The target was a histidine phosphatase family protein.

Target sequence: MRGRRGLRAIGLLFNMADATIADHKSPPARPGVITLARHGEPALSRKVTLNAPQYGDWWARYEEGGLKAGQTPPSGLVEIARDAGAIIASTRLRSIETARAVVGERAFATDPTFIEAPLPPPPWPLWLRMSPKHLGFFARFWWWFFDNHGGQETRKQAEARAAQAADLLVELAENGQDVLVLAHGFFNWMIADALKARGWAKIVDQGHAYWSIKRFRRA

Starting binder sequence: MFDFDDFDFDDDFLKTLLAILLFDIDDDDLDDFDDDFNFEELLKDAFSGEFDDFDDKDYRFYRKFYLAFLLLLEKKKKDDDDDDDD

The two are predicted to dock like this:
Amino acid sequence: MRGRRGLRAIGLLFNMADATIADHKSPPARPGVITLARHGEPALSRKVTLNAPQYGDWWARYEEGGLKAGQTPPSGLVEIARDAGAIIASTRLRSIETARAVVGERAFATDPTFIEAPLPPPPWPLWLRMSPKHLGFFARFWWWFFDNHGGQETRKQAEARAAQAADLLVELAENGQDVLVLAHGFFNWMIADALKARGWAKIVDQGHAYWSIKRFRRA
Amino acid sequence: MFDFDDFDFDDDFLKTLLAILLFDIDDDDLDDFDDDFNFEELLKDAFSGEFDDFDDKDYRFYRKFYLAFLLLLEKKKKDDDDDDDD
Repeated sequence: MRGRRGLRAIGLLFNMADATIADHKSPPARPGVITLARHGEPALSRKVTLNAPQYGDWWARYEEGGLKAGQTPPSGLVEIARDAGAIIASTRLRSIETARAVVGERAFATDPTFIEAPLPPPPWPLWLRMSPKHLGFFARFWWWFFDNHGGQETRKQAEARAAQAADLLVELAENGQDVLVLAHGFFNWMIADALKARGWAKIVDQGHAYWSIKRFRRA
Repeated sequence: MFDFDDFDFDDDFLKTLLAILLFDIDDDDLDDFDDDFNFEELLKDAFSGEFDDFDDKDYRFYRKFYLAFLLLLEKKKKDDDDDDDD
């Protein structure tokens, strides 16, 4: 049993331990800023026309692919990364390559919590063909509204994962450090919703283009 | 074979296409459909976040698709209510 005499016997330590405990217990003056960035432009060509099963094969290749060569990260994103105390990429190659381009030689974490939500093809006839951009819209529409999960992560499961991601980011930011995530457009949107539910206000929104950011501060 | 890269669809063609695309959707899934989402936000910020090569023609088509879909849901609900009255 740790008695009060122990604290008092190390009473100089208790005063120093009070100072040490106070140092340990003092909250940061302000939580850091959370930045969600979308990866750069992927290499896989969208100039094809596919039916739904062929889109499934195309999406699998997209998920394995990296960035189109020759891209330079926006200078604003590079500066945000320089100031960040925590930098996290999703485990997808396109996110890892984005992070490497943004941070140079600096180490960063990878975490599968931040991967894109799956995009199973809709259950459509083989004769119906369209480009990957149109298939992507319809596949996401079916996934979102009709629970077309194809045995993969459901919308409800993705919402829970976004909540888990938001909890992690809030914890990191409340330690007083800026946090940068290099990940994916759709799932970043879900994380943003989870951050708003946790009292974080969006202070920057660059839209949805490759390399674009959304930034959040504790309201 | 339909090719959606040409967006010169009229309303009757769009309704026919929606009937084909929605054929396998269960009535229970349609009854559970939540239409209070901000579709404009969902389209512009969420759906386009993976495929940001949507141009203005694409956005007009996706908005028209969603409106046509909502009208089909409303018509289906009205027809079901009328059958119950009979």

None of these binders was made or tested; all structures and binding effects are predictions.

The first binder mutant was D28L+E50S+D58E. D28 had no stable contact, E50 hydrogen-bonded through its backbone to target R38 and lay against W59 and like-charged E116, and D58 paired with target K133. Applied to the starting design, the mutations were predicted to be about binding-neutral, so it remained the incumbent. L28 reached target F146 and E58 kept the salt bridge, while S50 retained only the backbone bond. Gains and losses may have cancelled.

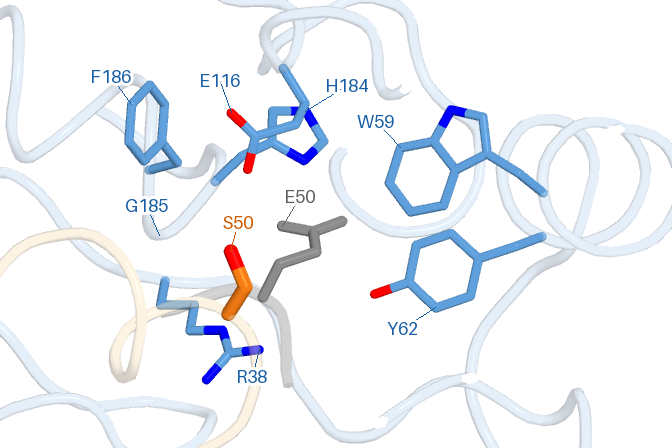
E50S (old side chain gray, new orange) with target R38, W59 and E116 in blue. Throughout, dashed lines are the polar contacts of just the one model drawn; some don't hold up in repeat predictions, and the text doesn't count them.

E50S+F51H+Y62L changed E50 again, along with F51, which rested on target W59, L119 and G136, and binder Y62, which hydrogen-bonded to target H134 and touched F137. Predicted affinity was far lower than the incumbent's. No reliable pose emerged. Leucine cannot make tyrosine's hydrogen bond, one possible cause.

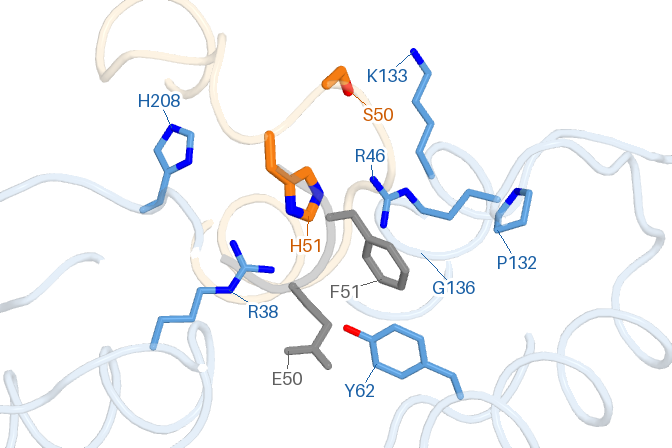
E50S and F51H laid onto the earlier pose, near target R38, K133 and G136.

In A46L+D52G+D53K, binder A46 had sat against target F186 and W189, D52 had bonded to target R38 and Y210, and D53 had touched target K133. Modelled affinity came out far behind, with no dependable pose. Leucine may have crowded the alanine's site, or lysine repelled target K133.

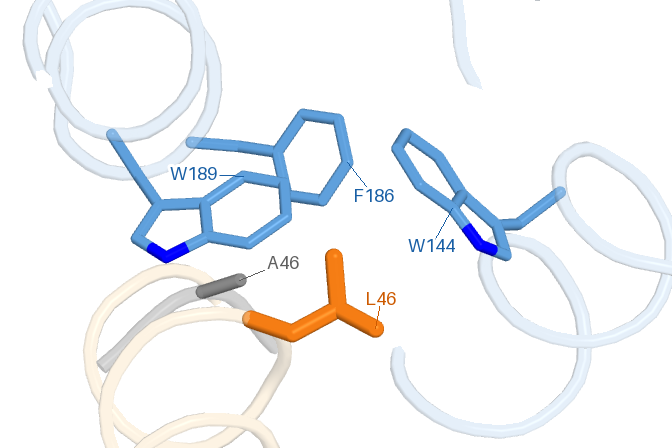
A46L with target W144, F186 and W189.

F33W+L42N+F51L altered F33, on target F145 and F146; L42, on target W144, F145 and W189; and F51, on target W59, L119 and G136. The predicted effect was to weaken binding greatly. W33 kept its partners, but N42 held only target W189 and L51 shifted to target K133. Lost aromatic packing probably outweighed N42's new hydrogen bond.

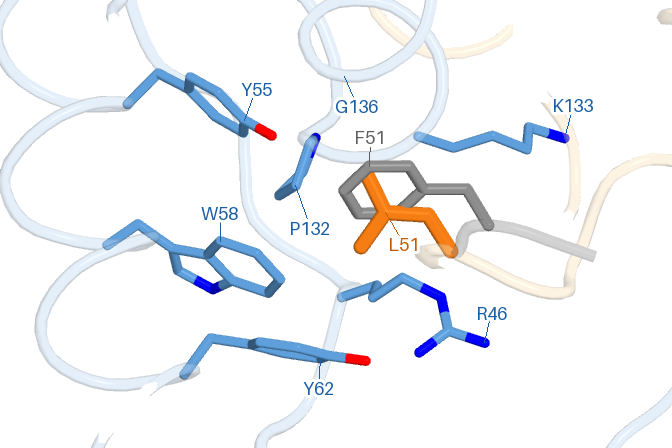
F51L with target Y55, W58, K133 and G136.

Before F37R+K44E+S48G, binder F37 lay on target W144, while K44 grazed target H208 and S48 rested against it. The mutations were predicted to favor binding, and all three entered the incumbent. E44 made a backbone hydrogen bond to target H208, G48 only brushed it, and R37 found no lasting partner. Helix 3 may have seated better, though no single mutation could be credited.

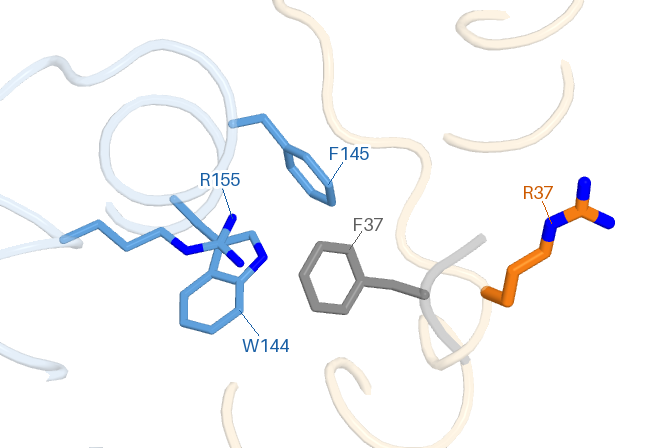
F37R with target W144, F145 and R155.

I25K+D58S+Y62E replaced I25, on target F146; D58, paired with target K133; and binder Y62, on target H134 and F137. Computed affinity was far lower, and the binder could not be placed with confidence. Charges beside aromatic rings and removal of a salt-bridging carboxylate were both plausible causes.

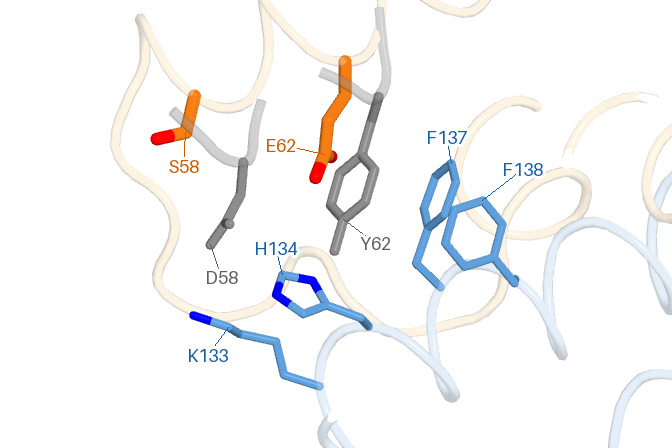
Y62E and D58S laid onto the earlier pose, with target K133, H134 and F137.

In I20S+D24N+F39L, binder I20 had contacted target P125, D24 had skimmed target P123, and F39 had nestled among target F137, F141 and F145. Predicted affinity came out behind the incumbent's. S20 and N24 made only glancing contacts and L39 none that persisted, suggesting that lost hydrophobic coverage outweighed a new salt bridge from binder D36 to target R155.

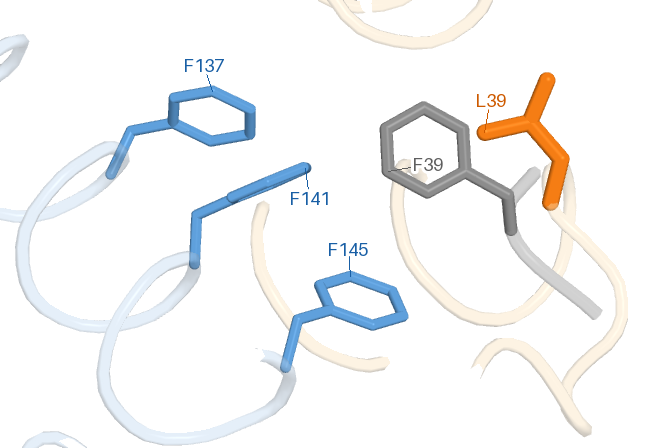
F39L with target F137, F141 and F145.

F39Q+F47I+F61Y changed F39 again, plus F47, which lay against target F137, R140, F141 and F186, and F61, which grazed target F138. The modelled effect was to weaken binding sharply. The pose was uncertain, perhaps because two rings had been removed from the target's aromatic face.

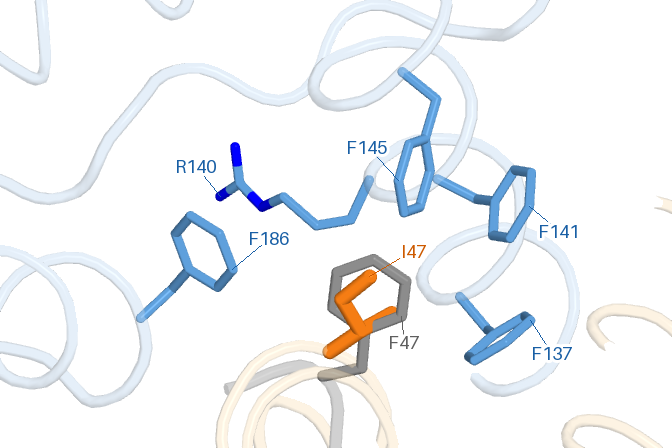
F47I with target F137, R140, F141 and F186.

For F4M+T16V+I25L, binder F4 had touched target M130, T16 had lacked a regular partner, and I25 had touched target F146. The mutations were computed to be roughly binding-neutral and were not kept. M4 and L25 preserved those contacts and V16 reached target W127, so these sites seemed to tolerate similar nonpolar groups.

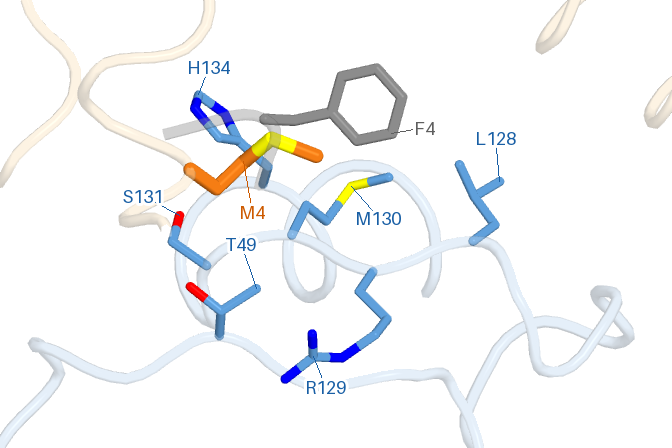
F4M with target R129, M130 and H134.

A46L+D52Q+Y62N involved A46, against target F186 and W189; D52, by now only skirting target R38, R46 and Y210; and binder Y62, on target H134 and F137. Predicted affinity was far lower, with no trustworthy pose. Crowding at 46 and loss of the ring at 62 were likelier causes than the loosely engaged position 52.

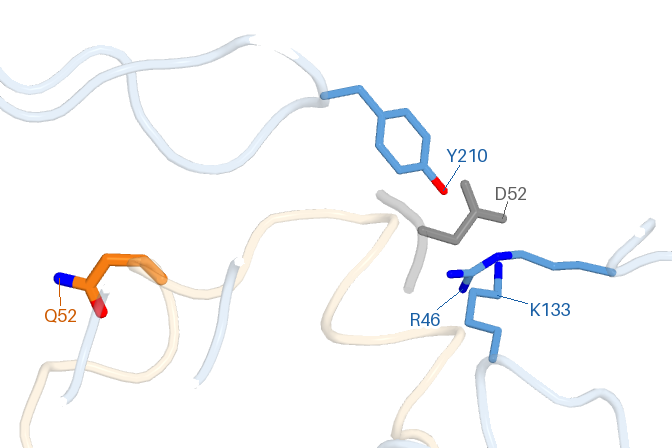
D52Q laid onto the earlier pose, with target R46, K133 and Y210.

In D34L+F47Q+F65H, binder D34 had brushed target F145, F47 had lain on target F137, R140, F141 and F186, and F65 had spanned target F137, F138, F141 and W142. Computed affinity came out far behind, and no clear binding mode was found. Polar replacements probably suited this greasy surface poorly.

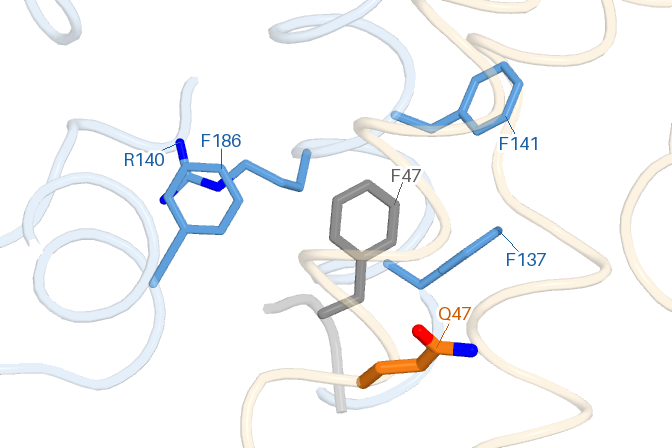
F47Q laid onto the earlier pose, with target F137, R140, F141 and F186.

I20L+F39M+L42V changed I20, on target P125; F39, on target F137, F141 and F145; and L42, on target W144, F145 and W189. The expected effect was to weaken binding substantially. L20 moved to target W127, M39 kept only target F145, and V42 only target W189. Hydrophobicity alone was apparently insufficient without the original shape and reach.

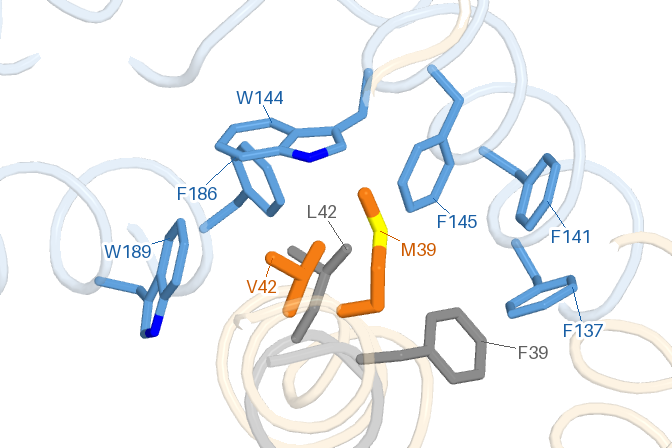
L42V and F39M with target F141, W144, F145 and W189.

Before M1F+D5E+D45K, binder M1 touched target R129, D5 hydrogen-bonded to the backbone of target S131, and D45 grazed target W189 and H208. The mutations were predicted to disfavor binding strongly. F1 kept its contact and E5 gained some, but K45 sat near target K202, and binder F47 lost target F141 and F186. Charge repulsion may have shifted helix 3.

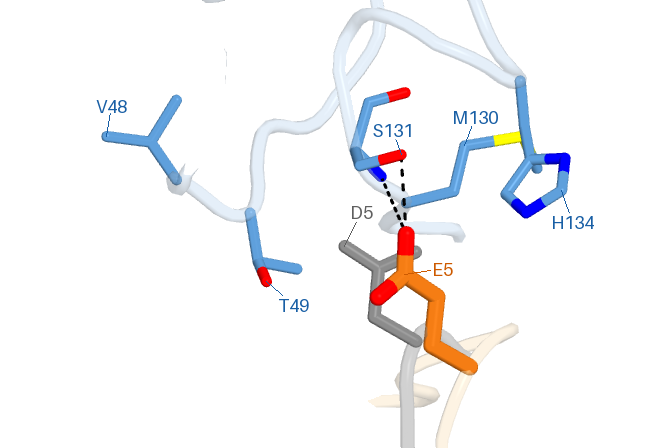
D5E with target M130, S131 and H134.

L17K+F54L+F61D replaced F54, which rested on target K133, and L17 and F61, which lightly touched target L128 and F138, respectively. Modelled affinity was far lower, with the pose unresolved. The old contacts explained little; the new charges might have disturbed the binder's own core.

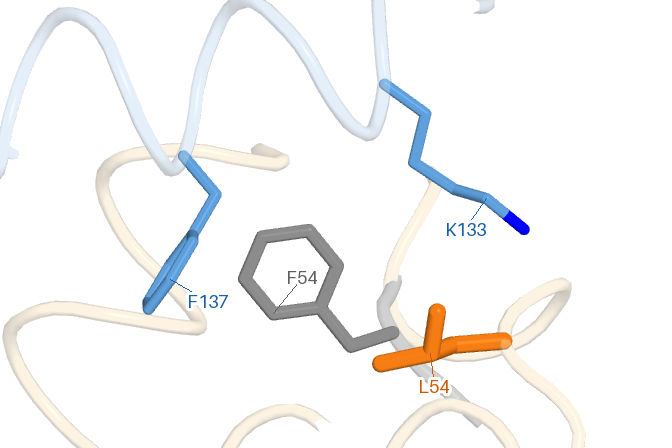
F54L with target K133 and F137.

In I25V+D29I+F51H, binder I25 had touched target F146, D29 had made no consistent contact, and F51 had lain on target L119 and G136. Predicted affinity came out ahead, and this mutant became the incumbent. V25 and I29 both met target F146, while H51 hydrogen-bonded to target Y55 and settled against W58 and W59. Either gain could have helped, and F51H now looked less likely to have caused the second mutant's drop.

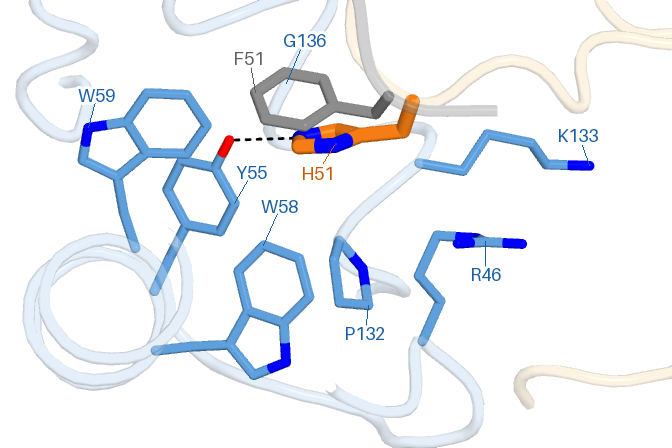
F51H with target Y55, W58 and W59.

F9N+I20F+D24A changed F9, on target H134; I20, on target W124 and P125; and D24, on target P123. The computed effect was to weaken binding. F20 kept both partners, but N9 and A24 disengaged, so lost contacts at the interface's edge were a likely cause.

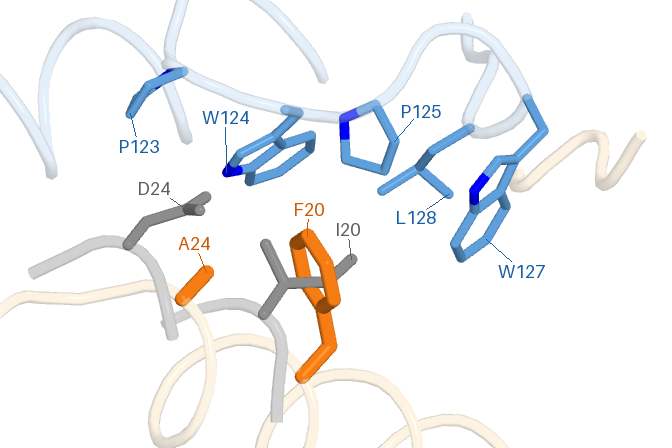
I20F and D24A with target P123, W124 and P125.

For F2L+D45A+G49S, binder F2 had grazed target R129, D45 had grazed target W189, and G49 had made a backbone hydrogen bond to target R38. The mutations were predicted to disfavor binding heavily. L2 and A45 gained contacts and S49 kept the bond, leaving the size of the drop unexplained, although binder E44 lost its bond to target H208.

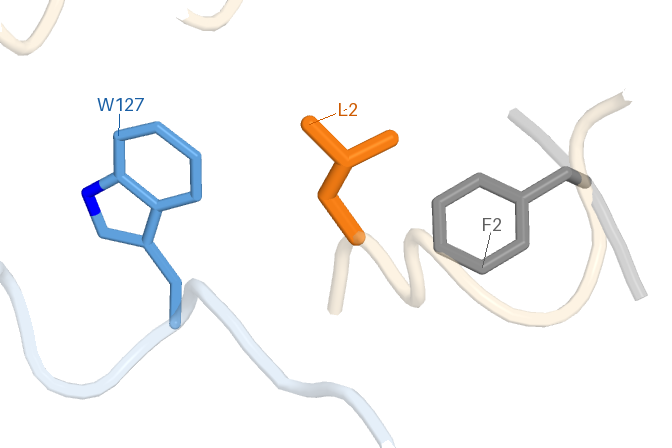
F2L with target W127, the old binder laid onto the new pose.

In M1D+E50S+D58E, binder M1 had touched target W127 and D58 had paired with target K133. E50 had bonded to target R38, touched F186 and, though near E116, formed a salt bridge with R140. Predicted affinity was far lower. D1 paired with target R129 and E58 kept its bridge, but S50 lost all stable contact. E50S+D58E had been tolerated in the first mutant, when E50 lacked the bridge to target R140, so that bridge may have become important; M1D could also have contributed.

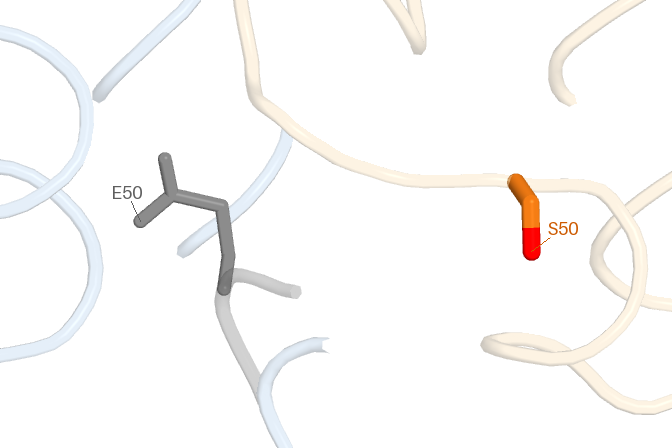
E50S, with the old binder laid onto the new pose and no target residue close enough to draw.

The best design was the incumbent carrying I25V+D29I+F37R+K44E+S48G+F51H. It was predicted to bind far better than the start, with a confidently modelled interface in which binder R37 now touched target W189 and paired with D193.

Final binder sequence: MFDFDDFDFDDDFLKTLLAILLFDVDDDILDDFDDDRNFEELLEDAFGGEHDDFDDKDYRFYRKFYLAFLLLLEKKKKDDDDDDDD

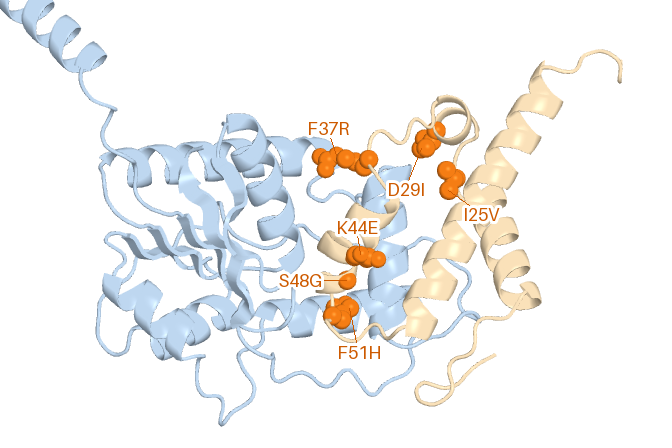
The final complex, target pale blue and binder pale orange, with side chains changed from the start as orange spheres.

The predictions favored broad hydrophobic coverage of the target's aromatic face, from F137 to F146 together with F186 and W189, though mutations always came in groups and individual roles were inferred. Binder F39, F47, Y62 and F65 supplied the rings, with leucine at 42 and a small alanine at 46. Aliphatic side chains at binder 25 and 29 suited target F146.

Around this patch, the favored design had binder H51 against target Y55, W58 and W59, acids at 50 and 58 facing target R140 and K133, and arginine at 37 facing target D193. Its backbone at 44 and 48–50 bonded to target H208 and R38, with glycines at 48 and 49. The predictions argued against shrinking or making polar the binder's central hydrophobic residues, enlarging 46 or 49, and placing a positive charge at 45, near target K202.